Side-chain swaps in a nanobody against a bacterial EthD domain-containing protein

The target, an EthD domain-containing protein: MVKAILGYDIAPGVSFEQFEKWFREIHIPDLSKIPGLKKFVINTVEDIVRPDVKTKFFRIAELHYESMEAFLKAKKWREENPFPEERSPKGRTEFKFYVICETEEIEFRK

The starting binder, a nanobody (VHH): QLQLVESGGGLVQAGGSLRLSCTASGSAAMMGWFRQGPGKEREFVASIWGAGGRTYYVDSVKGRFTISRDNAKNTLYLQMNSLKSEDTAVYYCAAIVIDDIDFEFHWGKGTRVTVSS

Modelled complex:
């Protein structure tokens, strides 16, 4: 399993209500069109408990793909099928980090 | 303005081997190979990632193809062994550049591989 993990904040000059309306009514539906994107997880950051962390972000997004092949195919599709700029995150989000991860889940039996 | 130049394509008999090369004008976070067969969409073949040098392959080429990279030369390789007629395609080098704001693929022009029976 492969994940794209992104930390982001709301862009300057955008209210939380404006962001949420766009996010829920436009962005999530557009993400649902991406072939091979299996799951979208939204993590709202409650606290950053390490004082040496300089960058702040209010959410961490996880985009789940079944494989690296699925991720790269989805990225190619996005480039061939760009969403119109007025629907995009541009001007609405400040990305703080973006990582591509190979994911291993270890379950502990309790 | 990352530039990718492929070489090494050609005509080869089934069961034979071929080595593709792709020289990049700069460093990339990911480099990989895609291919487009007759009447098909461009499909993923193999990728190699810079941080750990991890490699990924489509199932149909596992055990037959080996991707590698020479970072000193900014050159990506694809060693193709035990070639089959279904491997006939135009092979495209692809890269994702570090610090690219759009995180977009950069593509080469492709090199043709024909596998004859």
């Amino acid at each position: 399993m492969v994940k794209a993990i992104l930390g982001y904040d709301i862009a300057p000059g955008v209210s939380f209500e404006q962001f949420e309306k766009w996010f829920r009514e436009i962005h999530i539906p557009d993400l649902s069109k991406i072939p091979g994107l299996k799951k979208f997880v939204i993590n709202t950051v409650e606290d950053i408990v390490r004082p040496d962390v300089k960058t702040k972000f209010f959410r961490i997004a996880e985009l789940h793909y079944e494989s690296m092949e699925a991720f790269l195919k989805a990225k190619k599709w996005r480039e061939e099928n760009p969403f119109p700029e007025e629907r995009s995150p541009k001007g609405r989000t400040e990305f703080k980090f973006y990582v591509i991860c190979e994911t291993e889940e270890i379950e502990f039996r309790k | 303005q990352l530039q990718l130049v492929e070489s090494g394509g050609g005509l080869v008999q089934a069961g034979g081997s071929l080595r593709l090369s792709c020289t990049a004008s700069g460093s990339a976070a990911m480099m990989g190979w895609f291919r487009q067969g007759p009447g098909k969409e461009r499909e993923f073949v193999a990728s190699i990632w810079g941080a750990g040098g991890r490699t990924y392959y489509v199932d149909s080429v596992k055990g037959r193809f080996t991707i590698s990279r020479d970072n000193a030369k900014n050159t990506l390789y694809l060693q193709m062994n035990s070639l089959k007629s279904e491997d006939t395609a135009v092979y495209y080098c692809a890269a994702i550049v570090i610090d690219d704001i759009d995180f977009e693929f950069h593509w080469g022009k492709g090199t043709r591989v024909t596998v004859s029976s």

The site spans helices and strands of the target. The helices present nonpolar Met68, Phe71 and Leu72 among charged Glu69, Lys75, Lys76 and Glu79, while the strands contribute Leu6, Phe95, Tyr98, Ile100 and Glu102. Numbering runs sequentially along each chain and follows no antibody scheme.

Every structure and outcome here is computed, and none rests on a binding measurement. Each candidate is made from the best design so far, called the parent sequence, and is compared with it.

What does Tyr56Glu + Asp102Leu do to the starting binder? Its Tyr56 lies against target Met68 and Glu102 and hydrogen bonds to the latter, while its own Asp102 only grazes target Lys75. The result is a large predicted loss, with no reliable bound arrangement. Replacing an aromatic ring with an acid beside target Glu102 probably costs packing and adds repulsion, though either swap could contribute.

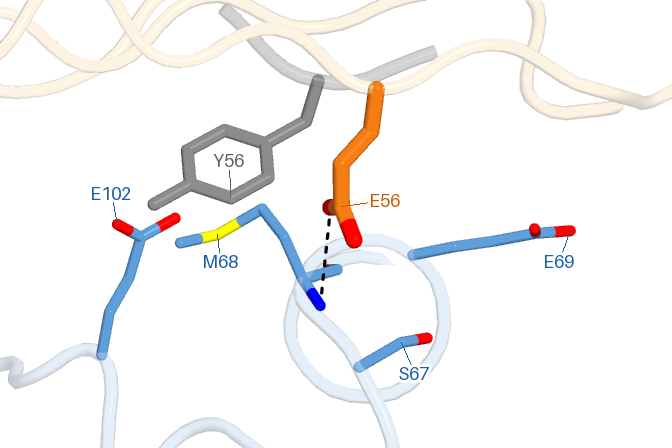
Tyr56Glu is shown with target Ser67, Met68, Glu69 and Glu102, with the old side chain in gray, the new one in orange and target residues in blue. Each close-up shows one of several predicted models, with close polar atoms joined by dashes; only those that persist from model to model count as bonds in the text.

How does Tyr56His fare alone? It replaces the same tyrosine, which touches target Met68 and Glu102, with a smaller ring. A predicted loss follows, and the binder cannot be placed with confidence. Histidine may cover this patch less well in this parent sequence, but there are no dependable contacts to confirm that.

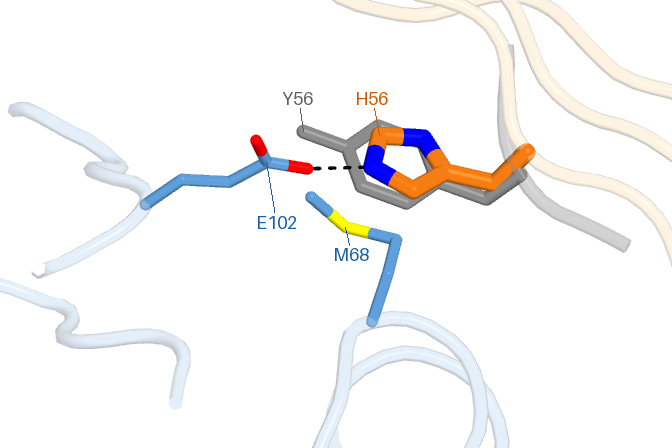
Tyr56His is shown with target Met68 and Glu102.

What comes of reversing a charge with Arg54Glu? Binder Arg54 forms a salt bridge with target Glu102. The candidate shows a predicted loss and has no trustworthy pose. The likely reason is that an attractive pair becomes two neighboring negative charges.

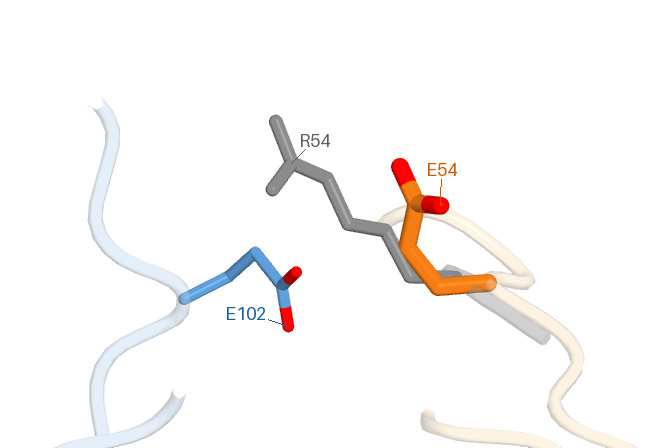
Arg54Glu is shown with target Glu102.

Does Glu104Leu make a difference? Binder Glu104 has no lasting contact with the target. The swap brings a predicted gain and enters the parent sequence. Leu104 rests against target Glu79, so the benefit plausibly comes from added packing, from removing a negative charge near that acid, or from both.

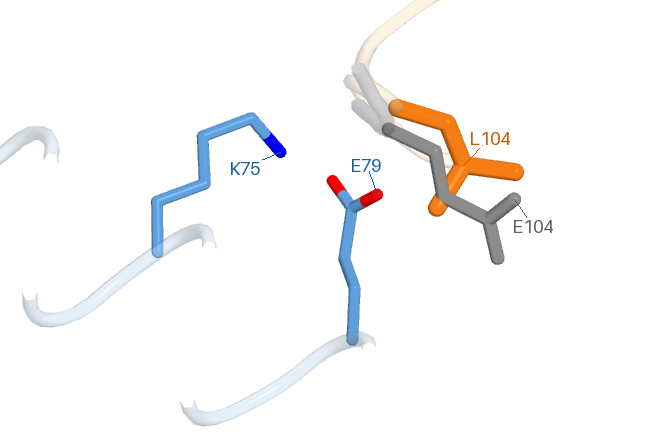
Glu104Leu is shown with target Lys75 and Glu79.

What happens with Leu104His + Phe105Trp? Binder Leu104 touches target Glu79, and Phe105 lies against target Leu72, Lys75, Lys76 and Glu79, with a backbone hydrogen bond to Glu79. Together the swaps give a predicted loss. His104 makes no consistent contact, and Trp105 gives up Lys75 and the hydrogen bond.

Elsewhere, binder Met30 and Ile101 reach target Leu72 and Tyr98, respectively. However, binder Arg42 leaves target Lys76, and target Lys75 loses its packing with binder Ile96 and its backbone hydrogen bond with Phe103. The pair appears to shift how the loop sits, and neither swap can be blamed alone.

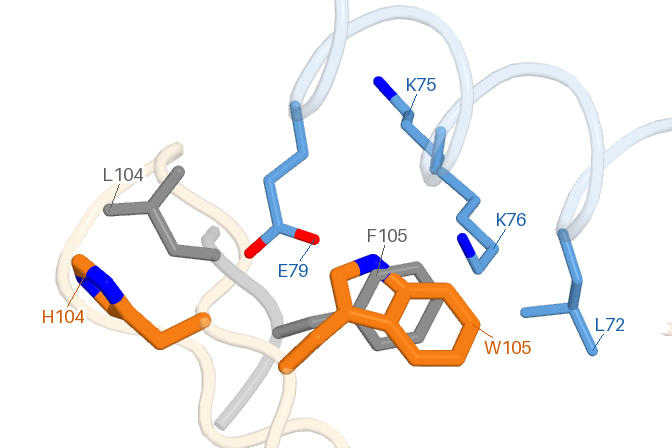
Leu104His + Phe105Trp is shown with target Leu72, Lys75, Lys76 and Glu79.

What is the effect of adding a hydroxyl group through Ala28Ser? Binder Ala28 does not engage the target in any steady way. The outcome is a predicted loss. Ser28 finds no regular partner either, and binder Ile96 loses touch with target Lys75. An indirect effect on loop shape is possible, but the contacts offer no clear explanation.

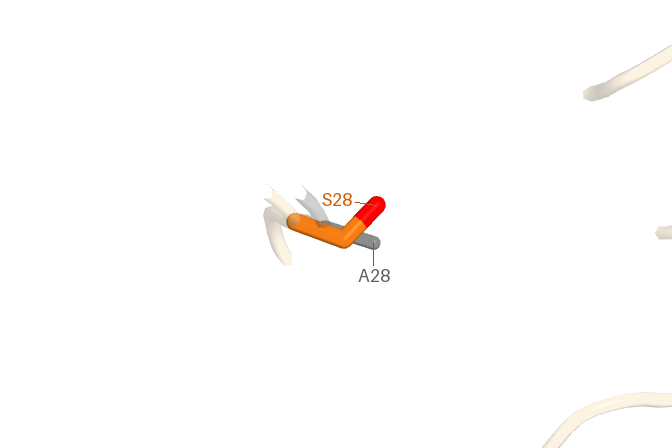
Ala28Ser is shown with no target residue near enough to draw.

How does the design respond to Phe103Ala? Binder Phe103 sits among target Phe71, Lys75, Tyr98 and Ile100 and makes a backbone hydrogen bond to Lys75. The predicted loss is large, and no convincing complex emerges. Alanine's methyl group presumably leaves most of this largely nonpolar surface uncovered.

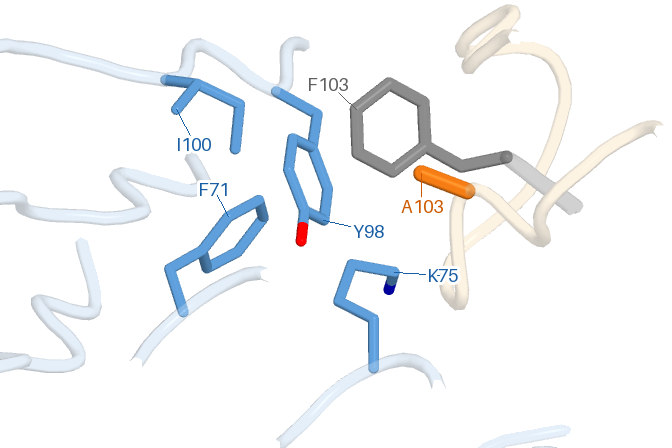
Phe103Ala is shown with target Phe71, Lys75, Tyr98 and Ile100.

What about Phe103Met? A flexible nonpolar chain now replaces the ring that touches target Phe71, Lys75, Tyr98 and Ile100. This is a predicted loss, though milder than with alanine. Met103 retains the backbone hydrogen bond to Lys75 and the packing on Tyr98, but no longer reaches Phe71 or Ile100. It seems to fill only part of the ring's space.

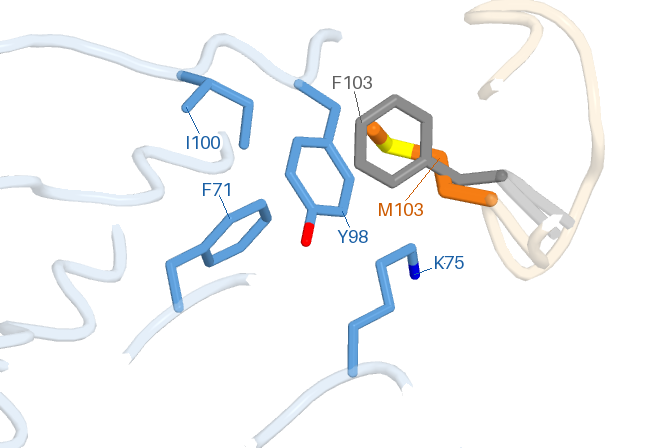
Phe103Met is shown with target Phe71, Lys75, Tyr98 and Ile100.

Where does Phe103Leu land? It offers a branched nonpolar chain to the same target residues around the phenylalanine. Again the prediction is a loss. Like methionine, leucine keeps only the packing on target Tyr98 and the backbone hydrogen bond to Lys75. Together, these replacements suggest that the position needs the breadth of a ring as well as nonpolar character.

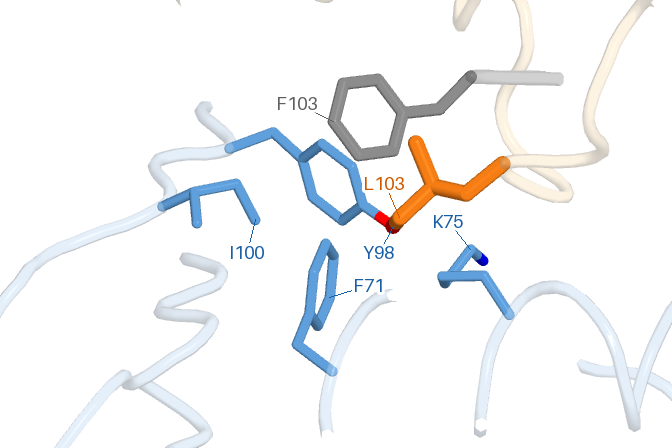
Phe103Leu is shown with target Phe71, Lys75, Tyr98 and Ile100.

What follows when Trp49Phe exchanges one aromatic side chain for another? Binder Trp49 covers target Met68, Phe71 and Ile100. The candidate suffers a large predicted loss, and its placement on the target becomes uncertain. Tryptophan's fused rings bridge helix and strand residues, a span that a single ring may be too small to match.

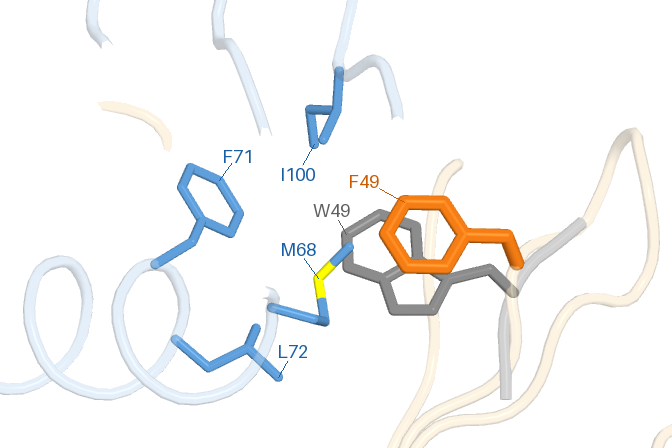
Trp49Phe is shown with target Met68, Phe71, Leu72 and Ile100.

How does Gly50Val compare with the parent sequence? Binder Gly50, next to Trp49, has no persistent target contact. The swap yields a predicted gain and is carried forward with Glu104Leu.

Val50 has no steady contact either, but binder Met30 now meets target Met68 and Leu72, and binder Ile101 meets target Tyr98. Binder Arg42 and Ile96 leave target Lys76 and Lys75, respectively, and binder Phe103 loses its backbone hydrogen bond. Valine restricts the backbone more than glycine does, so it may favor a seating that uses more of the nonpolar surface. Similar shifts accompany the loss with Leu104His + Phe105Trp, however, so they do not fully explain the gain.

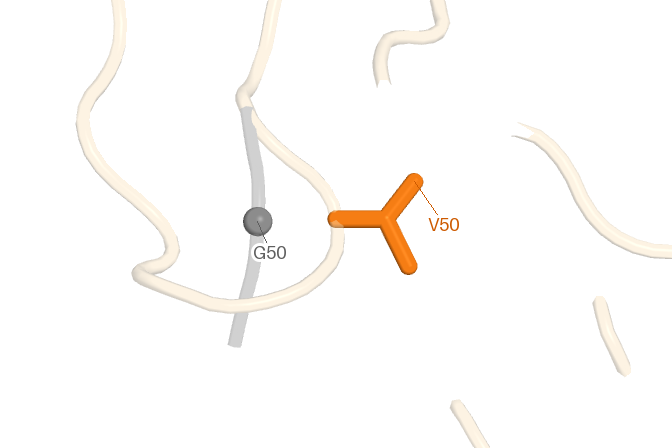
Gly50Val is shown with the old binder laid onto the new pose and no target residue near enough to draw.

What does Arg54Gly + Phe105Trp produce? Binder Arg54 pairs with target Glu102, while Phe105 now contacts target Lys75, Lys76 and Glu79 and keeps its backbone hydrogen bond to Glu79. A large predicted loss results, with no dependable pose. Removing the salt bridge, loosening the backbone and enlarging the ring could all contribute, and their shares cannot be separated.

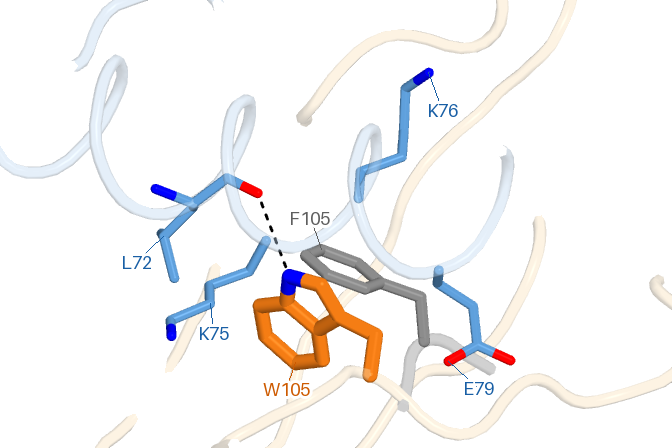
Phe105Trp is shown with target Leu72, Lys75, Lys76 and Glu79.

Does moving a side-chain branch with Ile96Leu matter? Binder Ile96 rests on target Leu72 in this parent sequence. The swap registers a predicted loss. Leu96 still touches Leu72, binder Phe34 joins it there, and binder Asp102 gains a salt bridge to target Arg78, but binder Ile101 leaves target Tyr98. The contact on the strand may be worth more than those gained, or isoleucine may support the loop better.

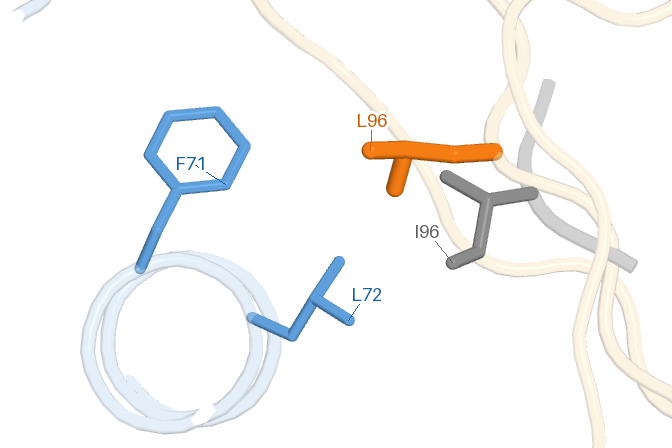
Ile96Leu is shown with target Phe71 and Leu72.

How does Ser47Arg + Arg54Gly turn out? Binder Ser47 just brushes target Met68 and Leu72, and Arg54 holds the salt bridge to target Glu102. The pair incurs a large predicted loss and leaves the complex poorly defined. The new arginine apparently cannot stand in for the old one, perhaps because it brings bulk and charge to a nonpolar patch, although neither swap is isolated here.

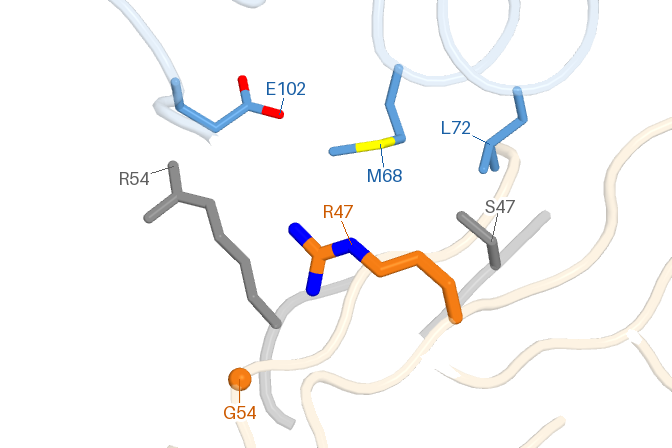
Ser47Arg + Arg54Gly is shown with target Met68, Leu72 and Glu102.

What is the outcome of Ala29Asp + Tyr56His? Binder Ala29 has no regular target contact, and Tyr56 now touches only target Met68, without its earlier hydrogen bond. The candidate gives a predicted gain, and both swaps join the parent sequence.

His56 keeps the Met68 contact and hydrogen bonds to target Glu102, while Asp29 has no steady partner on the target. Since Tyr56His alone is a predicted loss in the starting binder, context appears to matter. The intervening swaps may position histidine better, or Asp29 may help indirectly, so the credit belongs to the pair.

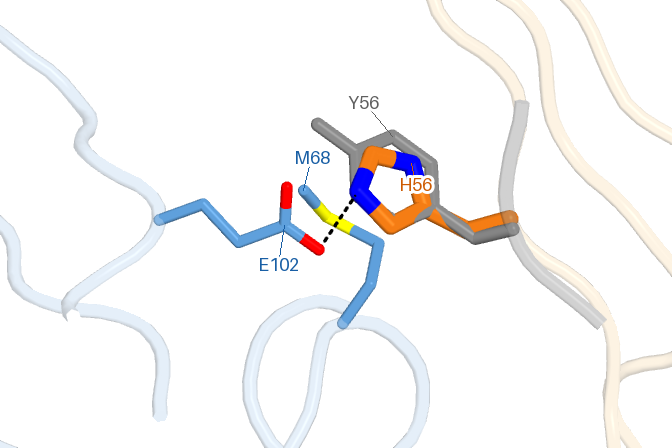
Tyr56His is shown with target Met68 and Glu102.

What do the smaller side chains of Leu104Val + Phe105Leu bring? Binder Leu104 now only skims target Glu79, whereas Phe105 lies against target Leu72, Lys75, Lys76 and Glu79, with its backbone hydrogen bond to Glu79. They bring a large predicted loss, and no reliable binding geometry is found. Losing a ring that packs along leucine and the carbon chains of the lysines is a plausible cause, but valine could also alter the loop.

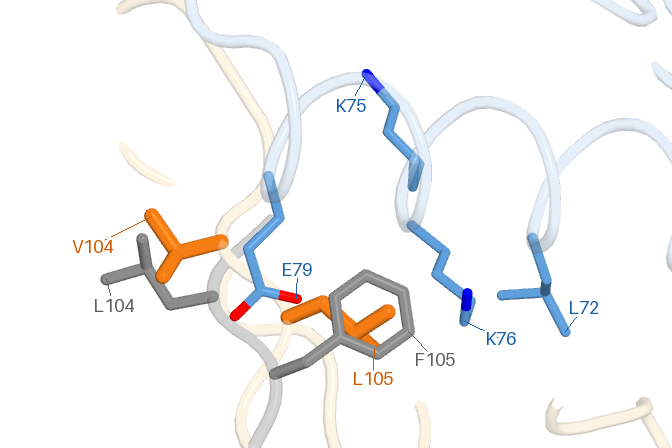
Leu104Val + Phe105Leu is shown with target Leu72, Lys75, Lys76 and Glu79.

How does Ser47Arg + Ile101Lys fare? Binder Ser47 lightly touches target Met68 and Leu72, and Ile101 nestles against target Phe95 and Tyr98. The prediction is a large loss, without a credible pose. Both swaps put long, positively charged side chains against largely nonpolar surfaces, where shedding water is likely to be costly. Either or both could be responsible.

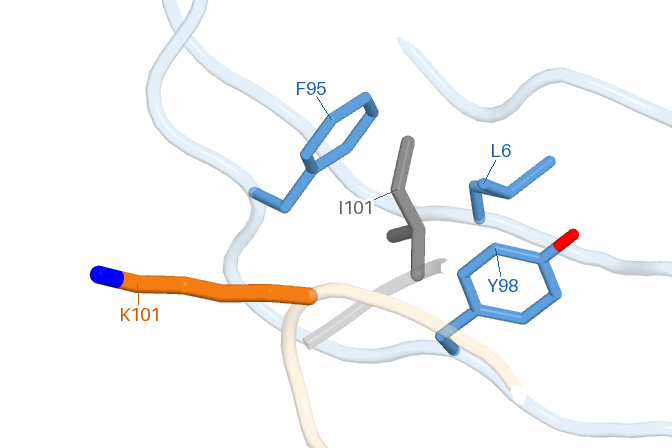
Ile101Lys is shown with target Leu6, Phe95 and Tyr98.

The best design overall carries Ala29Asp + Gly50Val + Tyr56His + Glu104Leu. It shows a large predicted gain over the start, and its interface is modelled with moderate confidence.

Its sequence is: QLQLVESGGGLVQAGGSLRLSCTASGSADMMGWFRQGPGKEREFVASIWVAGGRTHYVDSVKGRFTISRDNAKNTLYLQMNSLKSEDTAVYYCAAIVIDDIDFLFHWGKGTRVTVSS

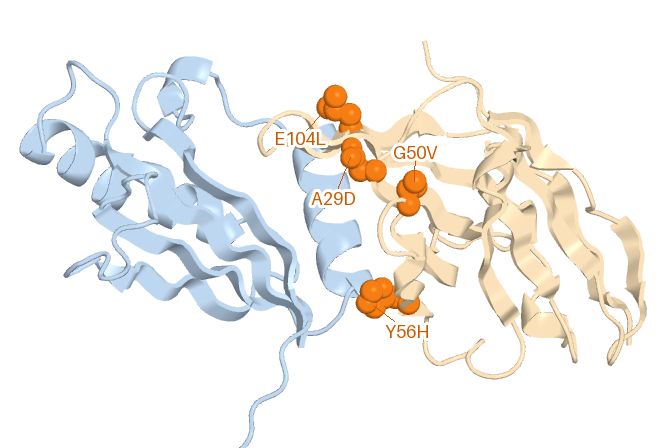
The whole final complex is shown with the target in pale blue, the binder in pale orange and the side chains that differ from the start as orange spheres.

For this target, the predictions favor an aromatic core: binder Trp49 on target Met68 and Ile100, binder Phe103 among target Phe71, Leu72, Lys75, Tyr98 and Ile100, and binder Phe105 along target Leu72, Lys75, Lys76 and Glu79. Nonpolar side chains surround it, with binder Ile101 on target Phe95 and Tyr98, binder Met30 and Phe44 around target Leu72, and binder Trp107 on target Lys76.

At target Glu102, they favor a positive charge from binder Arg54 and a hydrogen-bonding ring at position 56, where the choice of histidine or tyrosine depends on the rest of the sequence. The best design pairs His56 with Asp29. Leucine at binder position 104, valine at 50, isoleucine at 96 and alanine at 28 are also preferred over the alternatives tried, even where direct contact is light or absent.

The predictions argue against placing acids near target Glu102 or Glu79, and against shrinking binder Trp49 or Phe103. On the weaker evidence of paired swaps, they also favor keeping binder Phe105 and avoiding long, charged side chains at positions 47 and 101.